# Mutational analysis of a nanobody against 1,4-dihydroxy-6-naphthoate synthase

The target is 1,4-dihydroxy-6-naphthoate synthase from *Limnoraphis robusta*, represented by a sequence that may cover only one domain. The binder is a nanobody (VHH) of 112 residues.

Target sequence: MNTCESLYCQIFLNTELNKSDIIKGLENLLNTKSTGNVIALESVEIELRDNESFEQKLCKEATNRFLYFPYYIEVDPFPEQTQENQIDLVSKILEYSWSSGFEVVASCDYEEQLPNSGGYKQKLT

Starting nanobody: EVQLVESGGGLVQAGGSLRLSCVASGIVKKNAWMAWYRQPPGNERDWVATIAVKHTDYADSVKGRFTVSRDNAKNTLYLQMNSLEPEDTATYYCWDNSAKIWGQGTLVTVSS

Predicted starting complex, target first:
């Protein structure tokens, strides 16, 4: 595996669902419970957040539209988290989100090791 | 808690260059989504450039002239501004999307 500087990841999410529905989906995916939009796993904390930079026009029209999606998920590893487990977790969230019809893109140091390079293969047609 | 301090602004003639810095202190997440915005006198704050881990994005008006970068070891975000135009005159702010906080701004004045 390639060495990376940080395992921290932001997963940008474009969906019409509200936060409670999004977090419930993550609870089911990860077989765990949340506290206030936060899911604490053994080696990582996952938090669903509003994207303060969300703007409807840029979400549809900007070159890197994903930066302006209404939500993002922080996947914030504890020191004991490994790169392999972090990649597996982020990949699981991405694939679940795409299968659910969400537009999602991951931004992290290991994007090239994620499915669809974290989502950067999306083209407008 | 995060604090952001911009610096590097000043007076420059059209065609000149400046490099802005934004130093983050406090509890800082490496590789977080950060951006530069600017507020021209009497106008709203406009987006300028964004940096995520491996991705940058620029407003059309600055593409090819401005470059955003960062040094995670120094917790510093940079904006290299080349070929400056009078229309670039503004107070420039950095934004940390994870901390949800703005810096205090640094004034750039471009004279013709």
């Amino acid at each position: 595996m390639n060495t990376c500087e940080s395992l921290y990841c932001q997963i940008f999410l474009n969906t019409e669902l509200n936060k409670s529905d999004i977090i419930k989906g993550l609870e089911n995916l990860l077989n765990t419970k949340s506290t206030g939009n936060v899911i604490a796993l053994e080696s990582v904390e996952i938090e669903l957040r509003d994207n303060e930079s969300f703007e409807q026009k840029l979400c549809k029209e900007a070159t890197n539209r994903f930066l302006y999606f209404p939500y993002y998920i922080e996947v914030d590893p504890f020191p004991e988290q490994t790169q392999e487990n972090q990649i597996d977790l982020v990949s699981k969230i991405l694939e679940y989100s795409w299968s659910s019809g969400f537009e999602v893109v991951a931004s992290c140091d290991y994007e090239e090791q994620l499915p669809n390079s974290g989502g950067y293969k999306q083209k407008l047609t | 808690e995060v604090q952001l301090v911009e610096s590097g602004g000043g007076l420059v003639q059209a065609g000149g260059s400046l490099r802005l810095s934004c130093v983050a202190s406090g509890i800082v997440k490496k590789n977080a989504w950060m951006a530069w915005y600017r507020q021209p006198p009497g106008n709203e704050r406009d987006w300028v450039a964004t940096i995520a881990v491996k991705h940058t994005d620029y407003a059309d008006s600055v593409k090819g002239r401005f470059t955003v970068s960062r040094d995670n070891a120094k917790n510093t975000l940079y904006l290299q501004m080349n070929s400056l135009e009078p229309e670039d005159t503004a107070t420039y702010y950095c934004w940390d999307n994870s901390a949800k906080i703005w810096g205090q701004g640094t004034l750039v004045t471009v004279s013709s």

Residues are numbered sequentially along each chain, without an antibody numbering scheme. The site on the target spans strands (including Q10, F12, R49, Y72, E74 and D76), helices (F66, L67, Y68 and E111) and loops (N51 to S53, A62 to N64, C108 and D109).

All structures and binding effects described here are computed, not measured. Each round introduces a mutation into the working design, the best nanobody up to that point, and is judged against it.

## Positions 57 and 100 in CDR2 and CDR3

Round 1 tests D57S in CDR2. If this mutation is engineered into the nanobody, the target is predicted to find it a looser partner. Serine shortens the side chain and removes its charge, but neither version can be placed reliably on the target, so contacts cannot explain the loss. D57 is retained.

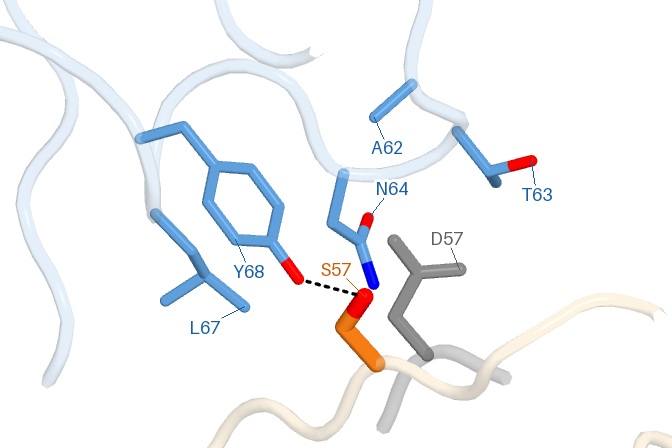
D57S with target A62, T63, N64 and Y68, showing the old side chain in gray, the new one in orange and target residues in blue. Each close-up shows one of several predicted models, with close polar atoms joined by dashes; only those that persist from model to model count as bonds in the text.

Round 2 tests K100W in CDR3. With the working design as the baseline, it leaves predicted affinity about level. The binding geometry is uncertain with either the flexible cation or the large aromatic ring, and the starting sequence stays in place.

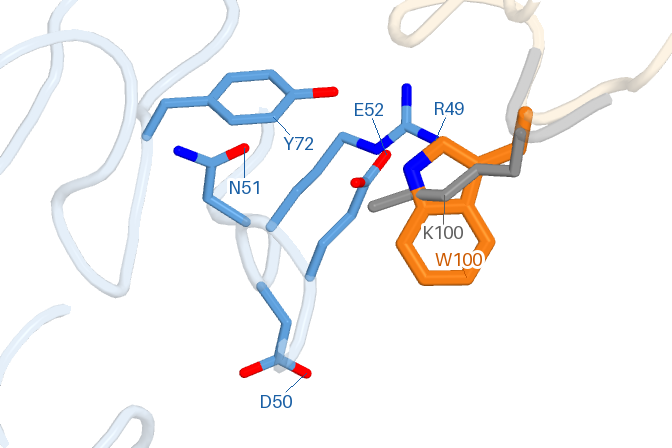
K100W with target R49, E52 and Y72.

In round 3, the K100E variant, taken alone, may well bind more tightly than the working design, according to the prediction. The nanobody now has a defined pose, in which E100 packs against target R49 and E52 and forms a salt bridge with R49. Pairing with the arginine, which lysine would repel, plausibly outweighs the nearby negative charge of E52. K100E is carried forward.

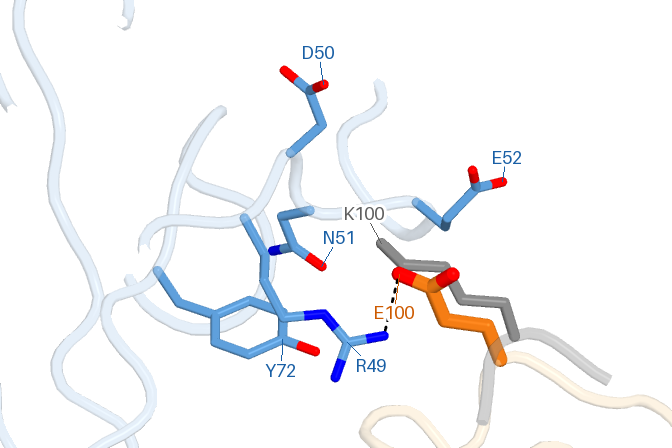
K100E with target R49, D50 and E52.

## Polar contacts across the CDR loops

Round 4 introduces H55Y in CDR2, and the target is expected to find this nanobody a looser partner. H55 rests against target N64 and Y120 and hydrogen-bonds to E111. Tyrosine adds packing with target F66 but gives up that bond. Binder T50 also loses its hydrogen bond to target Y68, and binder K54 its contacts with target D109, suggesting that the larger ring displaces the loop. Histidine stays.

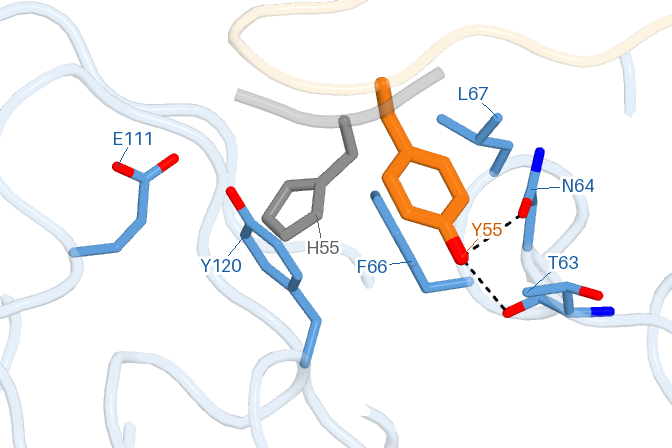
H55Y with target N64, F66, E111 and Y120.

Relative to the working design, N97D in round 5 lowers computed affinity. In CDR3, N97 hydrogen-bonds to target Q10 and N51, and meets Y72 through both packing and a backbone hydrogen bond. Aspartate yields no dependable pose and is discarded. Although similar in shape, it lacks the amide donor and probably brings an unwelcome charge near target E52.

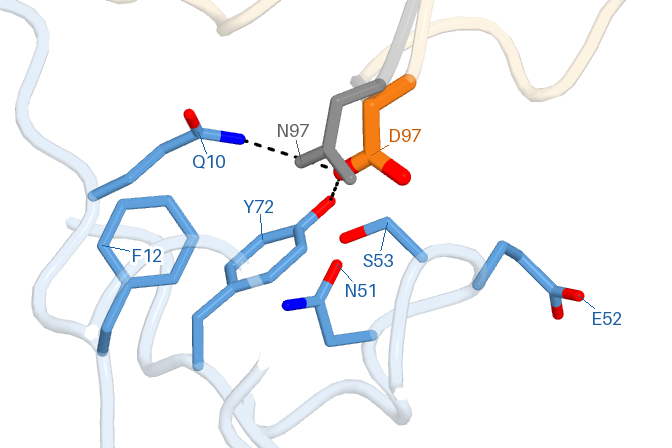
N97D with target Q10, N51, E52 and Y72.

On its own, the E100D variant of round 6 may well bind less tightly than the working design, as modelled. Aspartate still lies against the like-charged target E52 but loses the packing and salt bridge with R49. Being one methylene shorter, it appears to keep the repulsion while missing the attraction. Glutamate is retained.

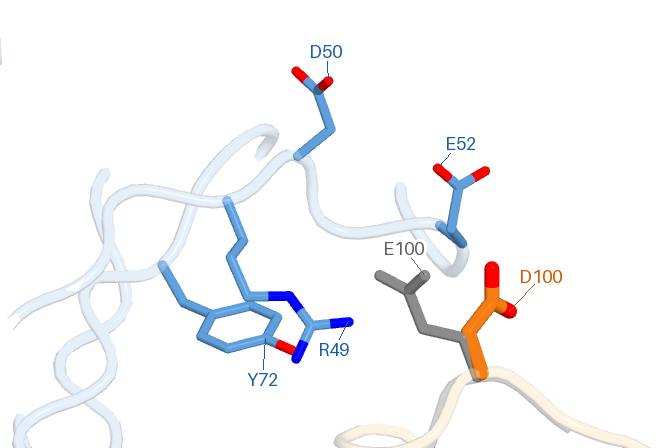
E100D with target R49, E52 and Y72.

If D57I is built into the binder, as in round 7, the predicted result is a looser partner for the target. In the working design, D57 lies against target A62 and T63 and hydrogen-bonds to the backbone of T63 and N64. An isoleucine side chain cannot accept such bonds, which may be why the variant has no clear placement. It is set aside.

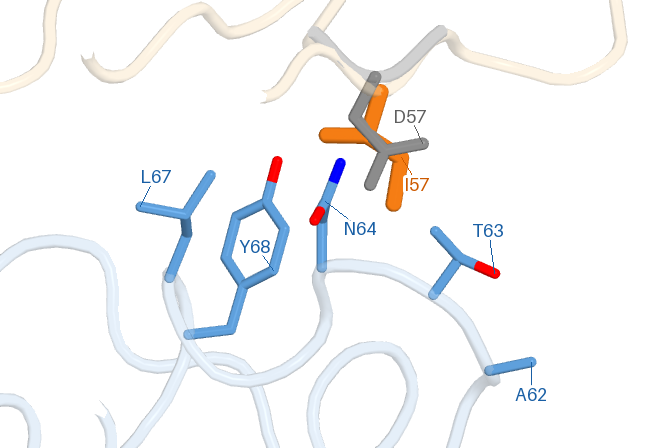
D57I with target A62, T63 and N64.

Round 8 tests K29I in CDR1, which lowers predicted affinity far below that of the working design. K29 packs against target Y8 and D76 and forms a salt bridge with the latter. With isoleucine the pose becomes uncertain, and the likely cause is the loss of a long, positive side chain facing an acidic residue. Lysine is kept.

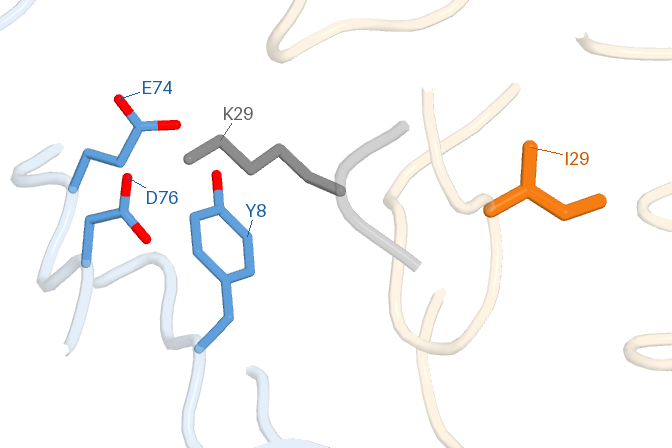
K29I, laid onto the earlier design's pose, with target Y8, E74 and D76.

Taken alone, the D57Q variant of round 9 is expected to bind far less tightly than the working design. No reliable arrangement replaces the bonds from D57 to the backbone of target T63 and N64. Glutamine can form hydrogen bonds, but it is longer and neutral, so polarity alone seems insufficient here. The mutation is dropped.

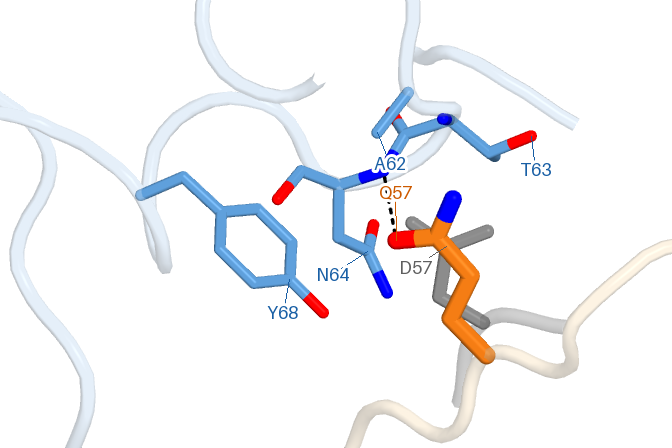
D57Q with target A62, T63, N64 and Y68.

Round 10 engineers D57S into the binder that now carries K100E, and the target is again predicted to find it a looser partner. The pose is unresolved, and serine may be too short to reach the backbone of target T63 and N64. Together, the serine, isoleucine and glutamine results suggest that this loop prefers aspartate's combination of length and charge. D57 remains.

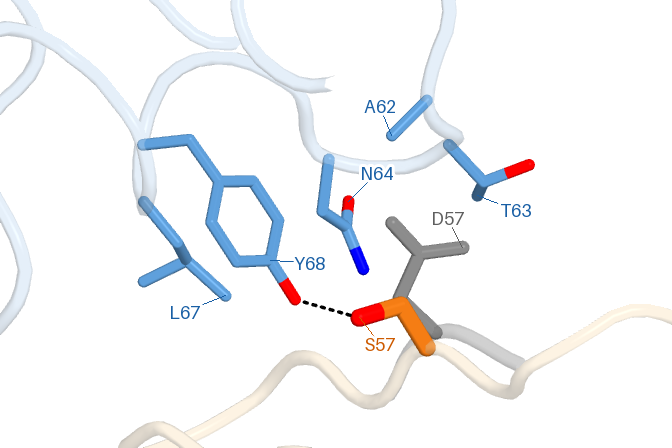
D57S with target T63, N64, L67 and Y68.

## Residues facing the target's strands

With the working design as the baseline, S98D in round 11 sharply lowers computed affinity. S98, in CDR3, hydrogen-bonds to target Y8 and E74 and makes a backbone hydrogen bond with R49. Aspartate would replace a hydroxyl donor with a negative charge beside target E74, a plausible reason why the variant cannot be positioned with confidence. Serine is retained.

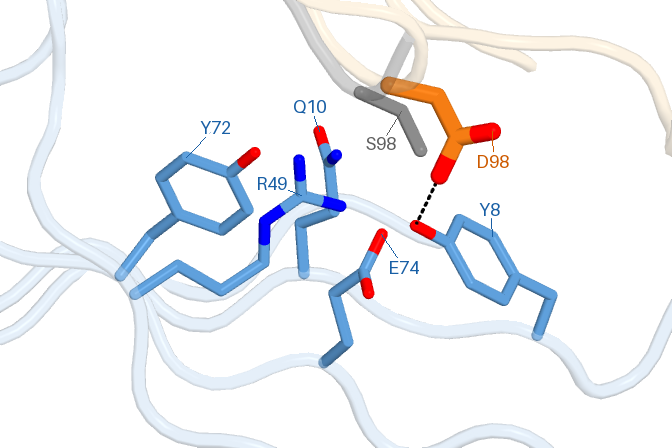
S98D with target Y8, R49 and E74.

In round 12, the prediction is that the A52R variant may well bind less tightly than the working design. A52, in CDR2, only grazes target L67 and S107, and arginine leaves the complex without a well-defined geometry. Light contact need not imply spare room, and the long, charged side chain may simply not fit. Alanine stays.

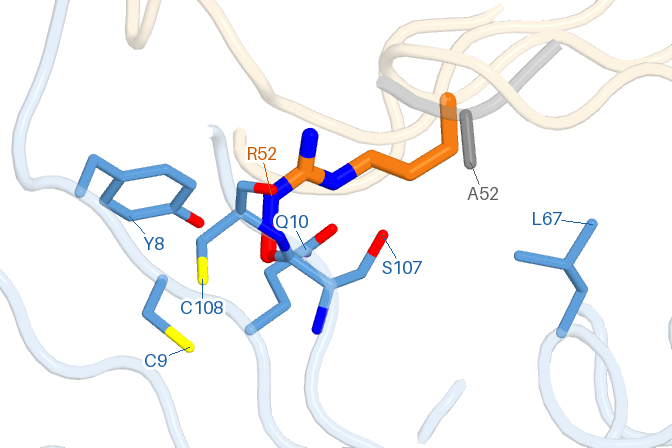
A52R with target Q10, L67, S107 and C108.

Round 13 engineers N97L into CDR3, and the target is predicted to find the nanobody a far tighter partner. Leucine gives up the hydrogen bonds to target Q10, N51 and Y72, and packs against N51, E52 and Y72. Elsewhere, binder W33 gains a hydrogen bond to the backbone of target L67, and binder W33 and T50 both settle against target Y68. Binder V53 and K54 lose their contacts with target D109.

Given the earlier result with aspartate, position 97 seems better served by nonpolar bulk against the tyrosine ring than by polar groups, although the shifts elsewhere may contribute. The working design becomes N97L/K100E.

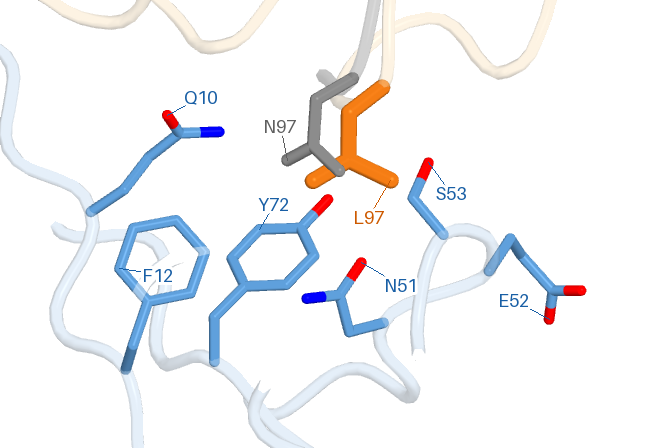
N97L with target Q10, N51, E52 and Y72.

## CDR2 and the target's helices

Against this new baseline, T50I in round 14 lowers predicted affinity. T50 both packs against target Y68 and hydrogen-bonds to it, whereas isoleucine offers only packing, with L67 and Y68. Binder W33 also loses contact with target Y68, and binder D57 its hydrogen bonds to target N64. New contacts, including a salt bridge from binder K54 to target E112, apparently do not compensate. Threonine, whose hydroxyl may help position the loop, is kept.

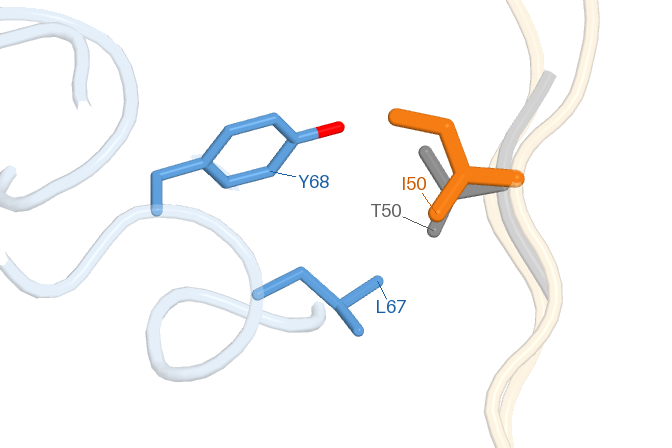
T50I with target L67 and Y68.

Taken alone, the V53I variant of round 15 may well bind as tightly as the working design, by the computed comparison. Valine touches target C108, and the larger isoleucine also reaches D109. Binder K54 regains its contacts with target D109 and binder K29 adds a salt bridge to target E74, while binder W33 loses its backbone hydrogen bond to target Q10. These changes seem to balance, and valine stays.

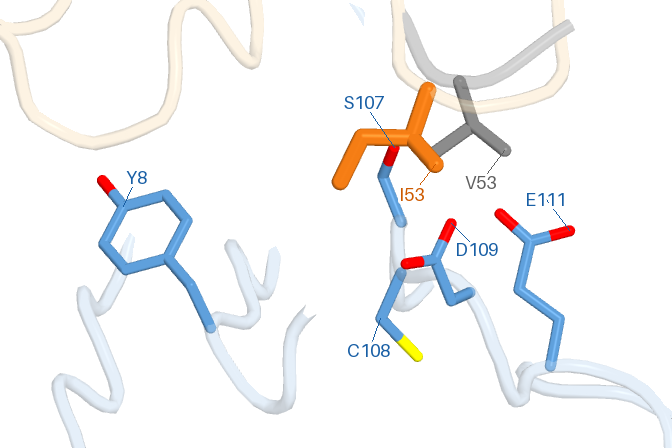
V53I with target S107, C108 and D109.

If H55Y is engineered into the N97L/K100E binder, as in round 16, the target is expected to find it an essentially unchanged partner. H55 now packs against target F66, E111 and Y120 and hydrogen-bonds to the last two. Tyrosine keeps that packing and the E111 bond, loses the Y120 bond and reaches target N64, while binder K54 gains a salt bridge to target E111. Unlike in round 4, the bonds to target E111 and Y68 survive, which may explain why the same mutation is tolerated in this background. It is not carried forward.

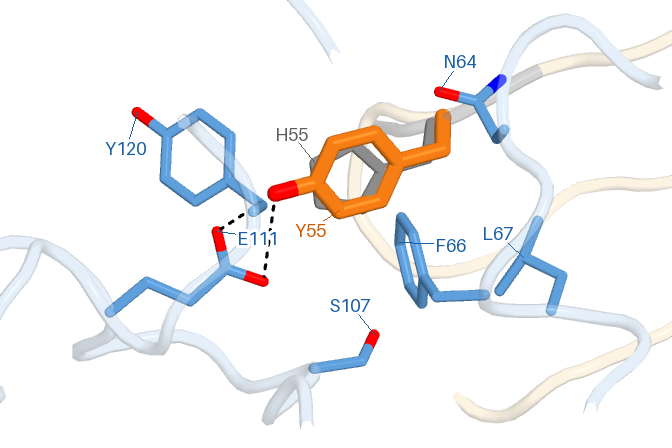
H55Y with target N64, F66, E111 and Y120.

## CDR1 and CDR3 near target E52 and S53

Round 17 tests W33L in CDR1, which holds modelled affinity near that of the working design. Leucine preserves the backbone hydrogen bond to target Q10 and the packing with F12 and L67. It loses tryptophan's contacts with target S53 and Y68 and the bond to the L67 backbone, while binder H55 trades a hydrogen bond with target E111 for one with N64. The preserved contacts may be the ones that matter most at position 33. With no gain, tryptophan remains.

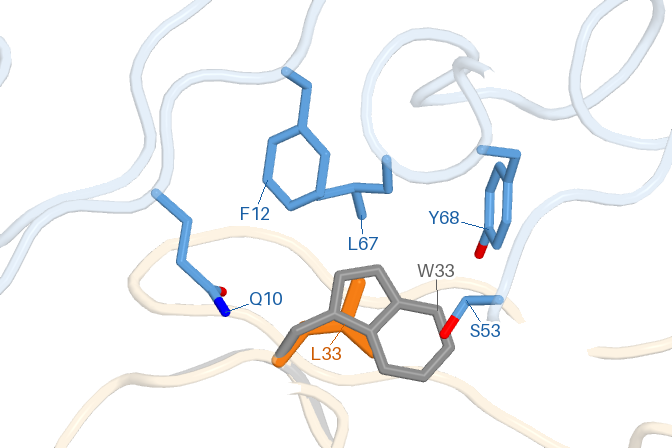
W33L with target Q10, F12, S53, L67 and Y68.

In round 18, E100D is tested alongside L97, and the variant is predicted to bind far less tightly than the working design. The salt bridge to target R49 disappears, and aspartate only brushes E52. Binder A32 and T50 lose their packing with target Y8 and Y68, respectively, and binder W95 exchanges its hydrogen bond to target S53 for simple contact. As in round 6, the shorter acid appears unable to reach the arginine. E100 is retained.

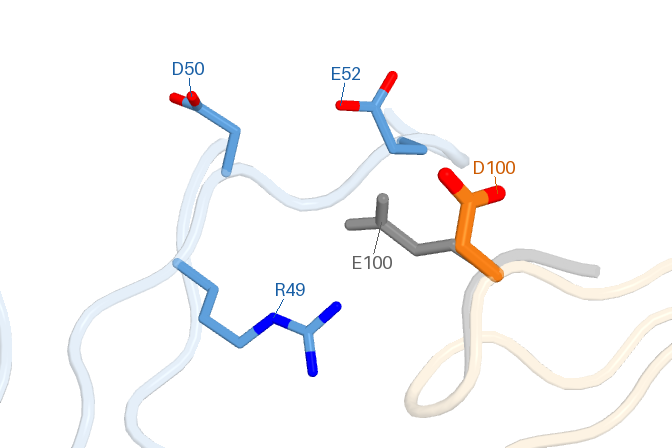
E100D with target R49, D50 and E52.

## The interface as a whole

The best design is N97L/K100E. It is predicted to bind far better than the starting nanobody, although confidence in its modelled interface is only moderate.

Its sequence is: EVQLVESGGGLVQAGGSLRLSCVASGIVKKNAWMAWYRQPPGNERDWVATIAVKHTDYADSVKGRFTVSRDNAKNTLYLQMNSLEPEDTATYYCWDLSAEIWGQGTLVTVSS

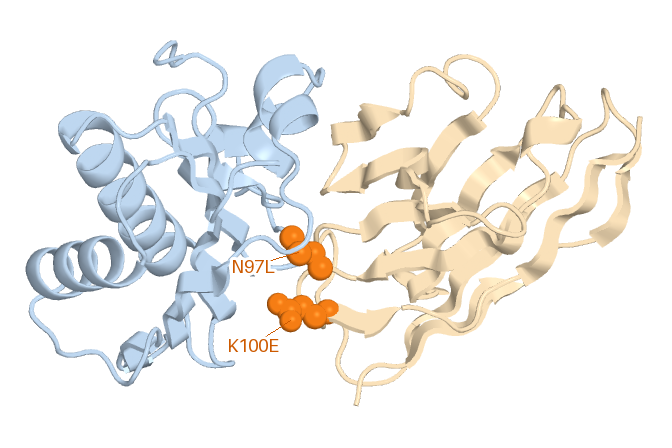
The whole N97L/K100E complex, with the target in pale blue, the binder in pale orange and the mutated side chains as orange spheres.

In CDR3, the predictions favor leucine at position 97 against target Y72, a small hydroxyl donor at 98 for target Y8 and E74, and glutamate at 100, long enough to pair with target R49. In CDR1, they favor lysine at 29 opposite target D76 and a hydrophobic residue at 33 against target F12 and L67, where tryptophan and leucine serve about equally. In CDR2, they favor threonine at 50 for target Y68, alanine over arginine at 52, and aspartate at 57 for the target loop around N64. Position 53 accepts valine or isoleucine, and position 55 accepts tyrosine in place of histidine once L97 is present.

The same predictions argue against aspartate at binder positions 97, 98 and 100, and against replacing the polar side chains at 29, 50 and 57 with isoleucine. This target appears to prefer a binder whose charges and hydrogen-bonding groups are matched to it in both sign and reach, with nonpolar packing added beside its Y72.